# Side-chain substitutions in a minibinder for a Butyrivibrio sporulation protein homolog

The starting design was a helical minibinder of 74 residues that laid its second and third helices against the stage 0 sporulation protein A homolog from Butyrivibrio.

Target sequence, possibly one domain of the protein: MNIIIAFAKPKDLQNFKSILSRGGFDSVSTVSSGMQALSAMEDLGSGVIICGYRLNDMLYSELLTDLPPYFKMLLIASASHVPTETDADNFMFLQAPLKTDELYSTLNLMLEGVQNLRKKAKQRRLNRSDADKKTIDKAKALLMERHHMSEPEAHKYLQRCAMDSGTNMVETAEMIISLNNI

Starting design: MTPRKRRKLEIVRAHLAGRLARYNARQGRPSPRAASLVKWTELVFELVLRYGDIDPDEAIAALDEYFDRWEARQ

Backbone model:
Amino acid sequence: MNIIIAFAKPKDLQNFKSILSRGGFDSVSTVSSGMQALSAMEDLGSGVIICGYRLNDMLYSELLTDLPPYFKMLLIASASHVPTETDADNFMFLQAPLKTDELYSTLNLMLEGVQNLRKKAKQRRLNRSDADKKTIDKAKALLMERHHMSEPEAHKYLQRCAMDSGTNMVETAEMIISLNNI
Amino acid sequence: MTPRKRRKLEIVRAHLAGRLARYNARQGRPSPRAASLVKWTELVFELVLRYGDIDPDEAIAALDEYFDRWEARQ
Repeated sequence: MNIIIAFAKPKDLQNFKSILSRGGFDSVSTVSSGMQALSAMEDLGSGVIICGYRLNDMLYSELLTDLPPYFKMLLIASASHVPTETDADNFMFLQAPLKTDELYSTLNLMLEGVQNLRKKAKQRRLNRSDADKKTIDKAKALLMERHHMSEPEAHKYLQRCAMDSGTNMVETAEMIISLNNI
Repeated sequence: MTPRKRRKLEIVRAHLAGRLARYNARQGRPSPRAASLVKWTELVFELVLRYGDIDPDEAIAALDEYFDRWEARQ
């Protein structure tokens, strides 16, 4: 699972990279700007970004607004920069100076949350694909049973309707099911 | 097709024609995709009437729900 360390000062990048290496985190990237962070997150796809209050080109809040769906942000900042937003599912704050154990525990929790989001998305794609096939098969069965089509005829009928109307096979199947259930 | 079933077909066709006209007005131009969908829907409805019988008000309710979903995806 990917971790991005985003701080304006090179010393902070070096310090946090060392701290995470000692904690057993081995997929760690460093950036010093929000634009670099966005590019890195796009390339990596999912993970956690650990960032300071201000990057070379933006505040953390600007970066948070553009955070990709499979990234979570951990803000590390001083007491003078405590954020007012406390209920976002993709955001956590740790006050500096912080304990290494607190950083590791928080980071592990956030990485687990990202993994769960990815698992749910994958399962939804698999469930949708199976449900789509069942819907198409039901429409074919109705055409075959109630309208005296062979399976190839029913399939071609759905294909032609979808192509001519600019819909997909599922949308066409739903129409046929709706009218035949009345 | 019997005259009774033909009247049911015409009720649904008139409803879909009205729906298509309102959709095109909202788009500011005719939509060939919407027109094709209406045509195929009429053909499916005619097929259902040929081999069975349905209440046009129930068909309209089902078709309105279907077209609402389709329009939301456009």

On binder helix 2, Trp40 lay against target Arg160, Cys161, Asp164 and Ser165, while Val44 met a hydrophobic patch formed by target Met175, Ile176 and Leu179. Binder Leu47, Val48 and Tyr51 gathered around target His147. From helix 3, Leu63 touched target Leu179, and Tyr66 and Arg73 engaged target Glu171.

All structures here were computed, and the binding outcomes are predictions drawn from them, not measurements.

## Candidate 1

Phenylalanine was put in place of binder Ala59, which grazed target Leu179 and Ile182 from helix 3. Our model estimated that this diminished binding. No reliable pose emerged, but a ring may have been too large for the space. The starting design was kept.

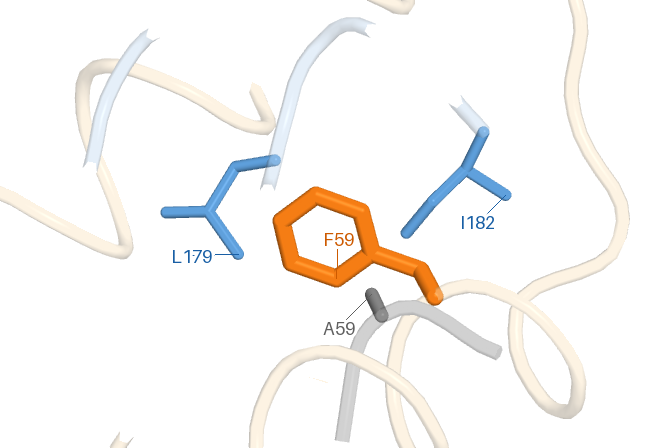
Phenylalanine (new, orange) in place of Ala59 (old, gray), with target Leu179 and Ile182 (blue). These views use one predicted model apiece and draw its polar contacts as dashes; the text goes by what most predictions agree on, which may be fewer bonds.

## Candidate 2

Binder helix 2 received tyrosine in place of Thr41, which touched target Met175, and aspartate in place of Tyr51, which touched target His147 and His148. In the modelled complex, the pair made the binder stickier, and this became the best design so far. Tyr41 still met target Met175, while Asp51 formed a hydrogen bond to target His147. A carboxylate suits a histidine partner, but neither substitution was tried alone, so neither can take the credit.

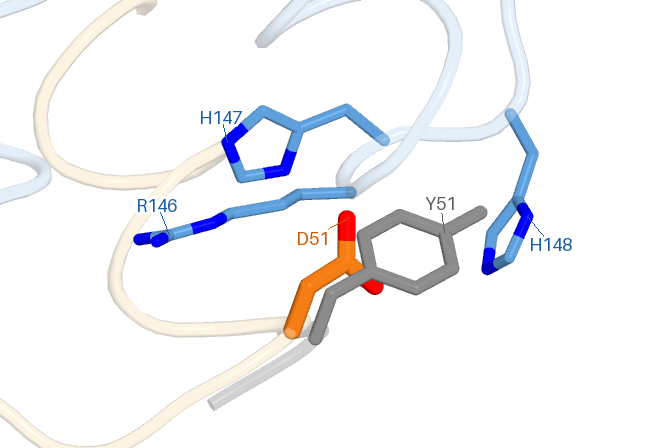
Aspartate in place of Tyr51, with target Arg146, His147 and His148.

## Candidate 3

Proline was put in place of binder Leu63, which rested against target Met175 and Leu179. The substitution greatly reduced predicted affinity and was dropped. The binder could not be placed with confidence. Proline lacks a backbone amide hydrogen, so it probably distorted helix 3 besides removing a hydrophobic contact.

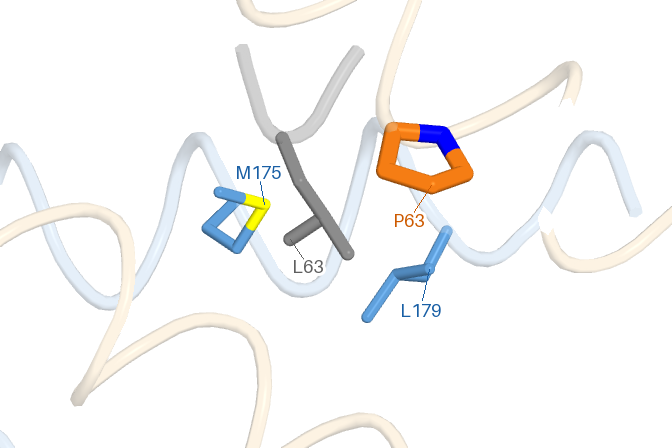
Proline in place of Leu63, with target Met175 and Leu179.

## Candidate 4

This candidate had glutamine in place of Trp70, a helix 3 residue hydrogen-bonded to the backbone of target Ser165. The computed call was that binding went sharply down, so tryptophan stayed. No dependable pose was found. Glutamine can also donate a hydrogen bond, which suggests that the missing feature was aromatic bulk.

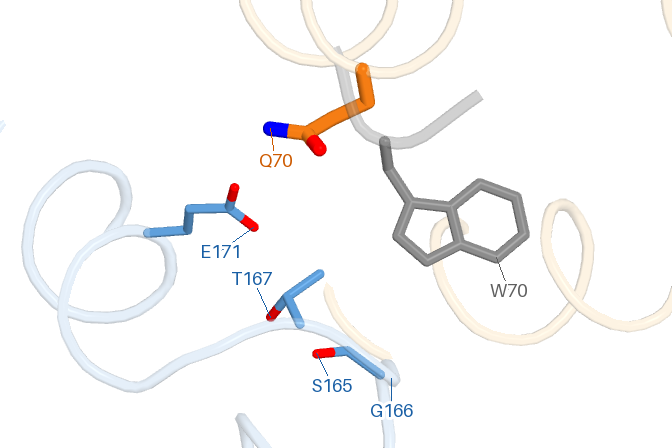
Glutamine in place of Trp70, with target Ser165, Gly166, Thr167 and Glu171.

## Candidate 5

Threonine in place of binder Val48 came with glutamine in place of Leu63. The valine had touched target Leu179 and Asn180, the leucine target Met175 and Leu179. Our model estimated that the pair greatly diminished binding, and both were discarded. The pose was uncertain. Polar groups beside the hydrophobic patch were probably costly, though the two effects cannot be separated.

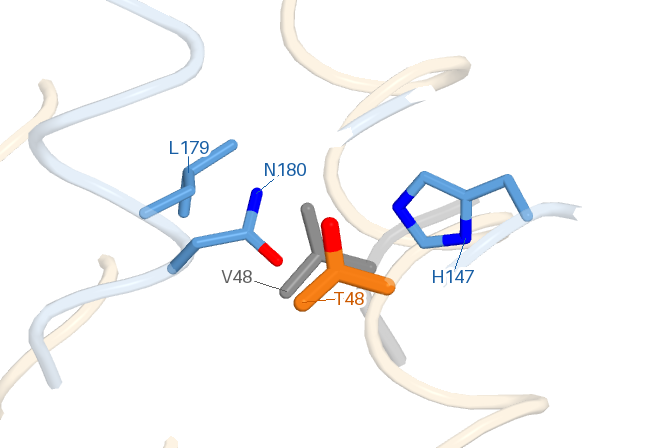
Threonine in place of Val48, with target His147, Leu179 and Asn180.

## Candidate 6

Tyrosine was put in place of binder Trp70, the hydrogen-bond partner of the target Ser165 backbone. As modelled, the binder was about as sticky as before, and tryptophan was retained. Tyr70 made no lasting target contact, and binder Arg73 lost a hydrogen bond to target Thr167. Since tyrosine was tolerated and glutamine was not, a ring here may mainly support the binder's own structure.

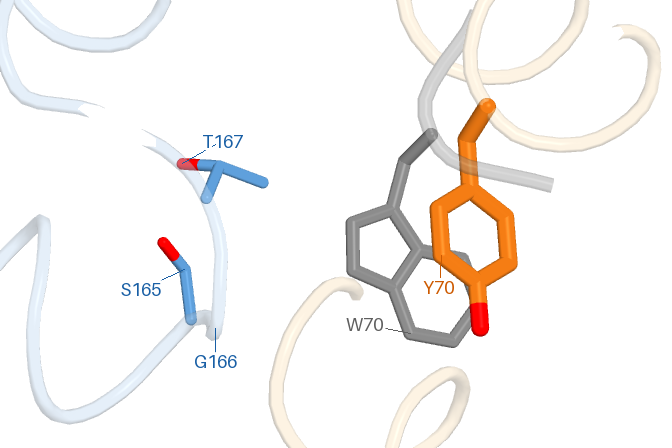
Tyrosine in place of Trp70, with target Ser165, Gly166 and Thr167.

## Candidate 7

Binder helix 3 received phenylalanine in place of Glu58, which leaned on target Ile182. The substitution reduced predicted affinity and was not kept. A ring might seem a good partner for isoleucine, and without a trustworthy pose the contacts cannot explain the loss.

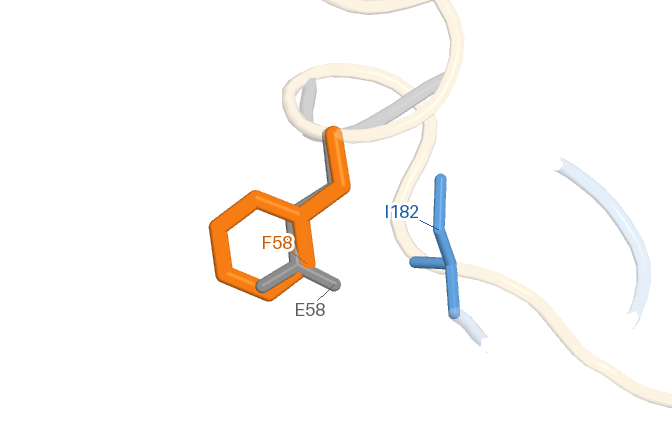
Phenylalanine in place of Glu58, with target Ile182.

## Candidate 8

Leucine was put in place of binder Val44, which touched target Tyr157 and Met175. The computed call was that binding stayed roughly flat, so valine remained. Leu44 added target Ile176 and Leu179, and its backbone hydrogen-bonded to target Tyr157. However, binder Val48 lost target Asn180 and binder Leu63 lost target Leu179, so the gains may have come at its neighbours' expense.

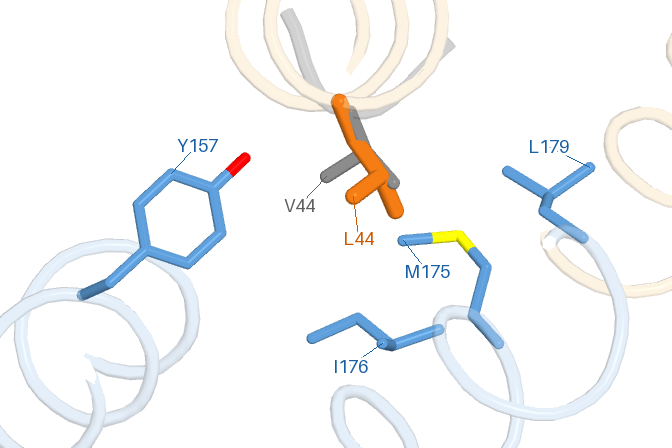
Leucine in place of Val44, with target Tyr157, Met175, Ile176 and Leu179.

## Candidate 9

This candidate had leucine in place of binder Trp40, which lay against target Tyr157, Arg160, Cys161 and Asp164 and hydrogen-bonded to the last. Our model estimated that this greatly boosted binding, making it the best design so far.

The pose shifted, and Leu40 settled among target Ser165, Thr167, Glu171, Thr172 and Met175. Binder Arg33 gained a salt bridge to target Glu171, and binder Ser36 a hydrogen bond to the target Ser165 backbone. The bulky indole had probably kept helix 2 from seating this way.

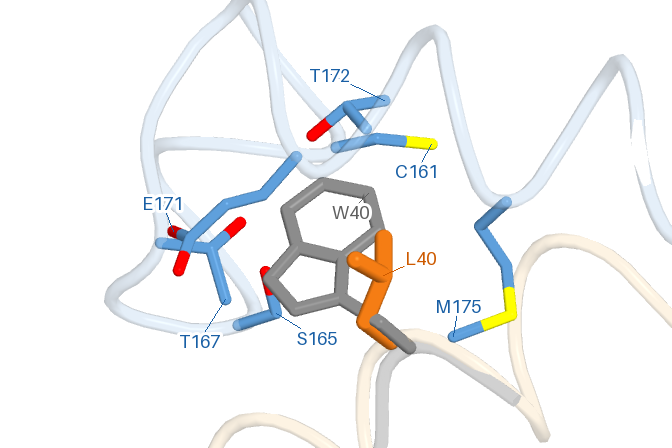
Leucine in place of Trp40, with the old binder laid onto the new pose beside target Cys161, Ser165, Thr167, Glu171, Thr172 and Met175.

## Candidate 10

Methionine was put in place of binder Leu47, which contacted target His147, Met149 and Tyr157. The modelled binder became less sticky, and leucine stayed. Met47 exchanged target Met149 for Leu143, while binder Val48 lost target His147. The flexible chain perhaps fitted less snugly than branched leucine.

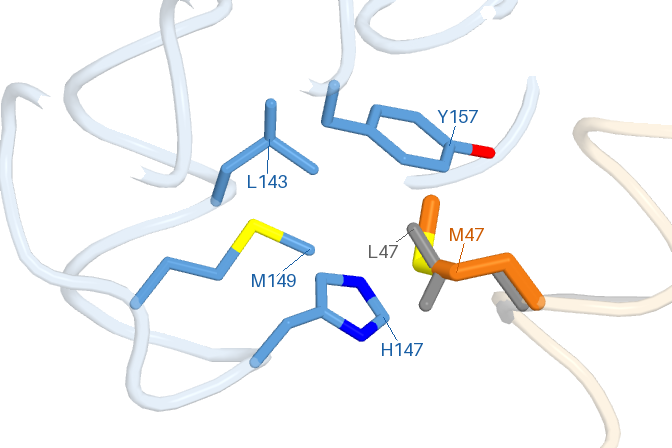
Methionine in place of Leu47, with target Leu143, His147, Met149 and Tyr157.

## Candidate 11

Binder helix 2 received tyrosine in place of Val48, which now touched target His147. The substitution was about neutral for predicted affinity and was not adopted. Tyr48 reached target Arg146, His147, Leu179, Asn180 and Ile182 and hydrogen-bonded to the target Ile176 backbone. Losses elsewhere may have offset this, as binder Leu40 left target Glu171 and binder Ala62 left target Ile182.

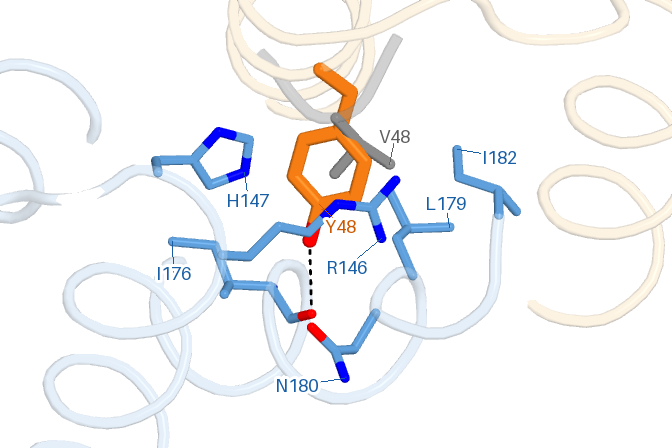
Tyrosine in place of Val48, with target Arg146, His147, Ile176, Leu179, Asn180 and Ile182.

## Candidate 12

Phenylalanine in place of binder Leu47 was paired with valine in place of Ile54. The leucine had met target His147, Met149 and Tyr157, and the isoleucine, in a loop, had brushed target Ile182. The computed call was that binding went down, and neither was kept. Phe47 added target Leu143 and Val54 rested on target Ile182, but binder Val48 again lost target His147. The resemblance to methionine suggests a poorer fit at position 47, although Val54 may have contributed.

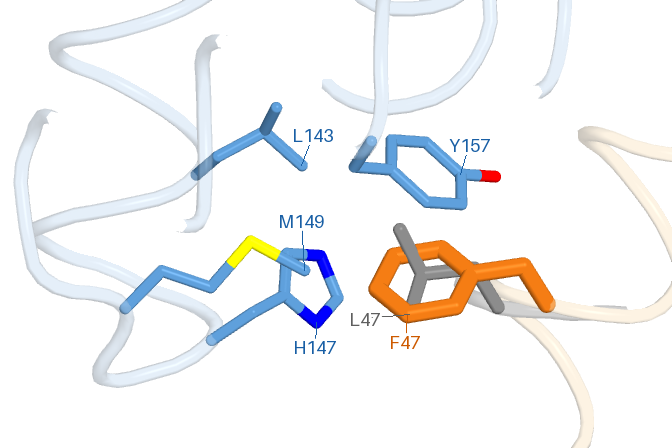
Phenylalanine in place of Leu47, with target Leu143, His147, Met149 and Tyr157.

## Candidate 13

Alanine was put in place of binder Tyr41, which lay on target Met175 and Leu179. Our model estimated that this boosted binding, and it became the best design so far. Ala41 kept only target Met175, but binder Leu37, Leu63 and Tyr66 gained contacts with target Glu171, Leu179 and Glu174, respectively. Removing the ring probably let both helices settle against the target.

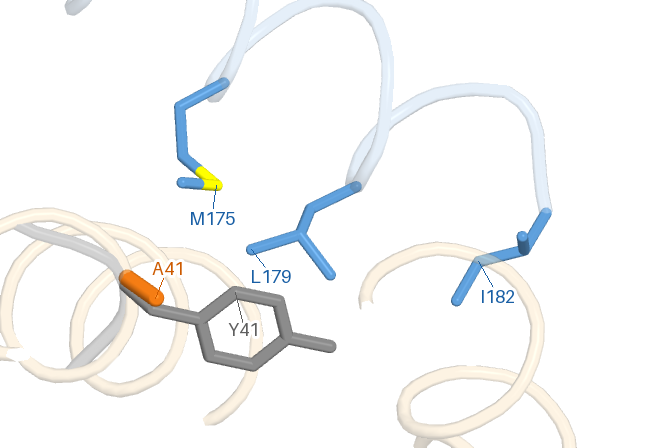
Alanine in place of Tyr41, with target Met175, Leu179 and Ile182.

## Candidate 14

This candidate had alanine in place of binder Leu40, which sat among target Ser165, Thr167, Glu171, Thr172 and Met175. The modelled binder was scarcely more or less sticky, so leucine was retained. Ala40 only skimmed the target, while binder Ser36 gained contact with target Gly166. The earlier benefit at this position therefore seemed to owe more to losing tryptophan than to leucine's own contacts.

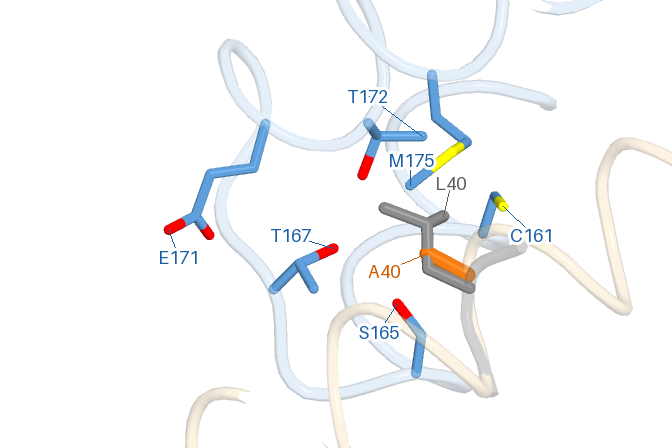
Alanine in place of Leu40, with target Cys161, Ser165, Thr167, Glu171, Thr172 and Met175.

## Candidate 15

Binder helix 2 received tyrosine in place of Leu37, which touched target Glu171. The substitution reduced predicted affinity and was set aside. Tyr37 kept that contact, added a hydrogen bond to the same glutamate and reached target Thr167, so the contacts do not account for the decline.

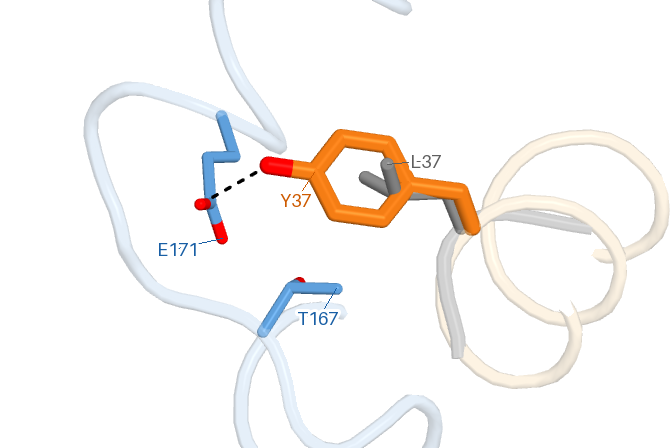
Tyrosine in place of Leu37, with target Thr167 and Glu171.

## What the target wants from a binder

The best design overall was candidate 13, with leucine in place of Trp40, alanine in place of Thr41 and aspartate in place of Tyr51. Its interface was modelled with confidence, and its predicted binding was far better than that of the starting design.

Final design: MTPRKRRKLEIVRAHLAGRLARYNARQGRPSPRAASLVKLAELVFELVLRDGDIDPDEAIAALDEYFDRWEARQ

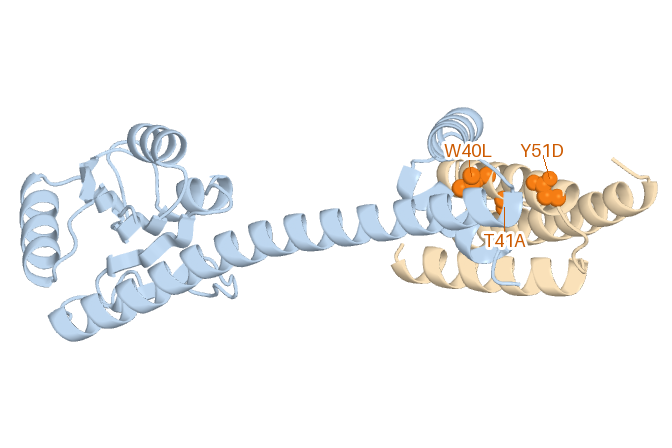
The final complex, with the target pale blue, the binder pale orange and the side chains that differ from the start as orange spheres.

The predictions favor a hydrophobic centre, with binder Val44, Val48 and Leu63 covering the target patch around Met175 and Leu179, and leucine at binder position 47 beside target His147, Met149 and Tyr157. They also favor modest side chains nearby, leucine or alanine at binder position 40 and alanine at 41, along with an aromatic ring at 70. Polar contacts bordered this centre in the favored model: binder Arg33 and Arg73 paired with target Glu171 and Glu174, and binder Asp51 with target His147.

The predictions argue against large rings at binder positions 37, 40, 41, 58 and 59, proline at 63, glutamine at 70, and polar residues at 48 and 63 together. Larger side chains at 44 and 48 touched more of the target for no predicted gain, whereas trimming bulk at 40 and 41 appeared to let the rest of the binder fit better.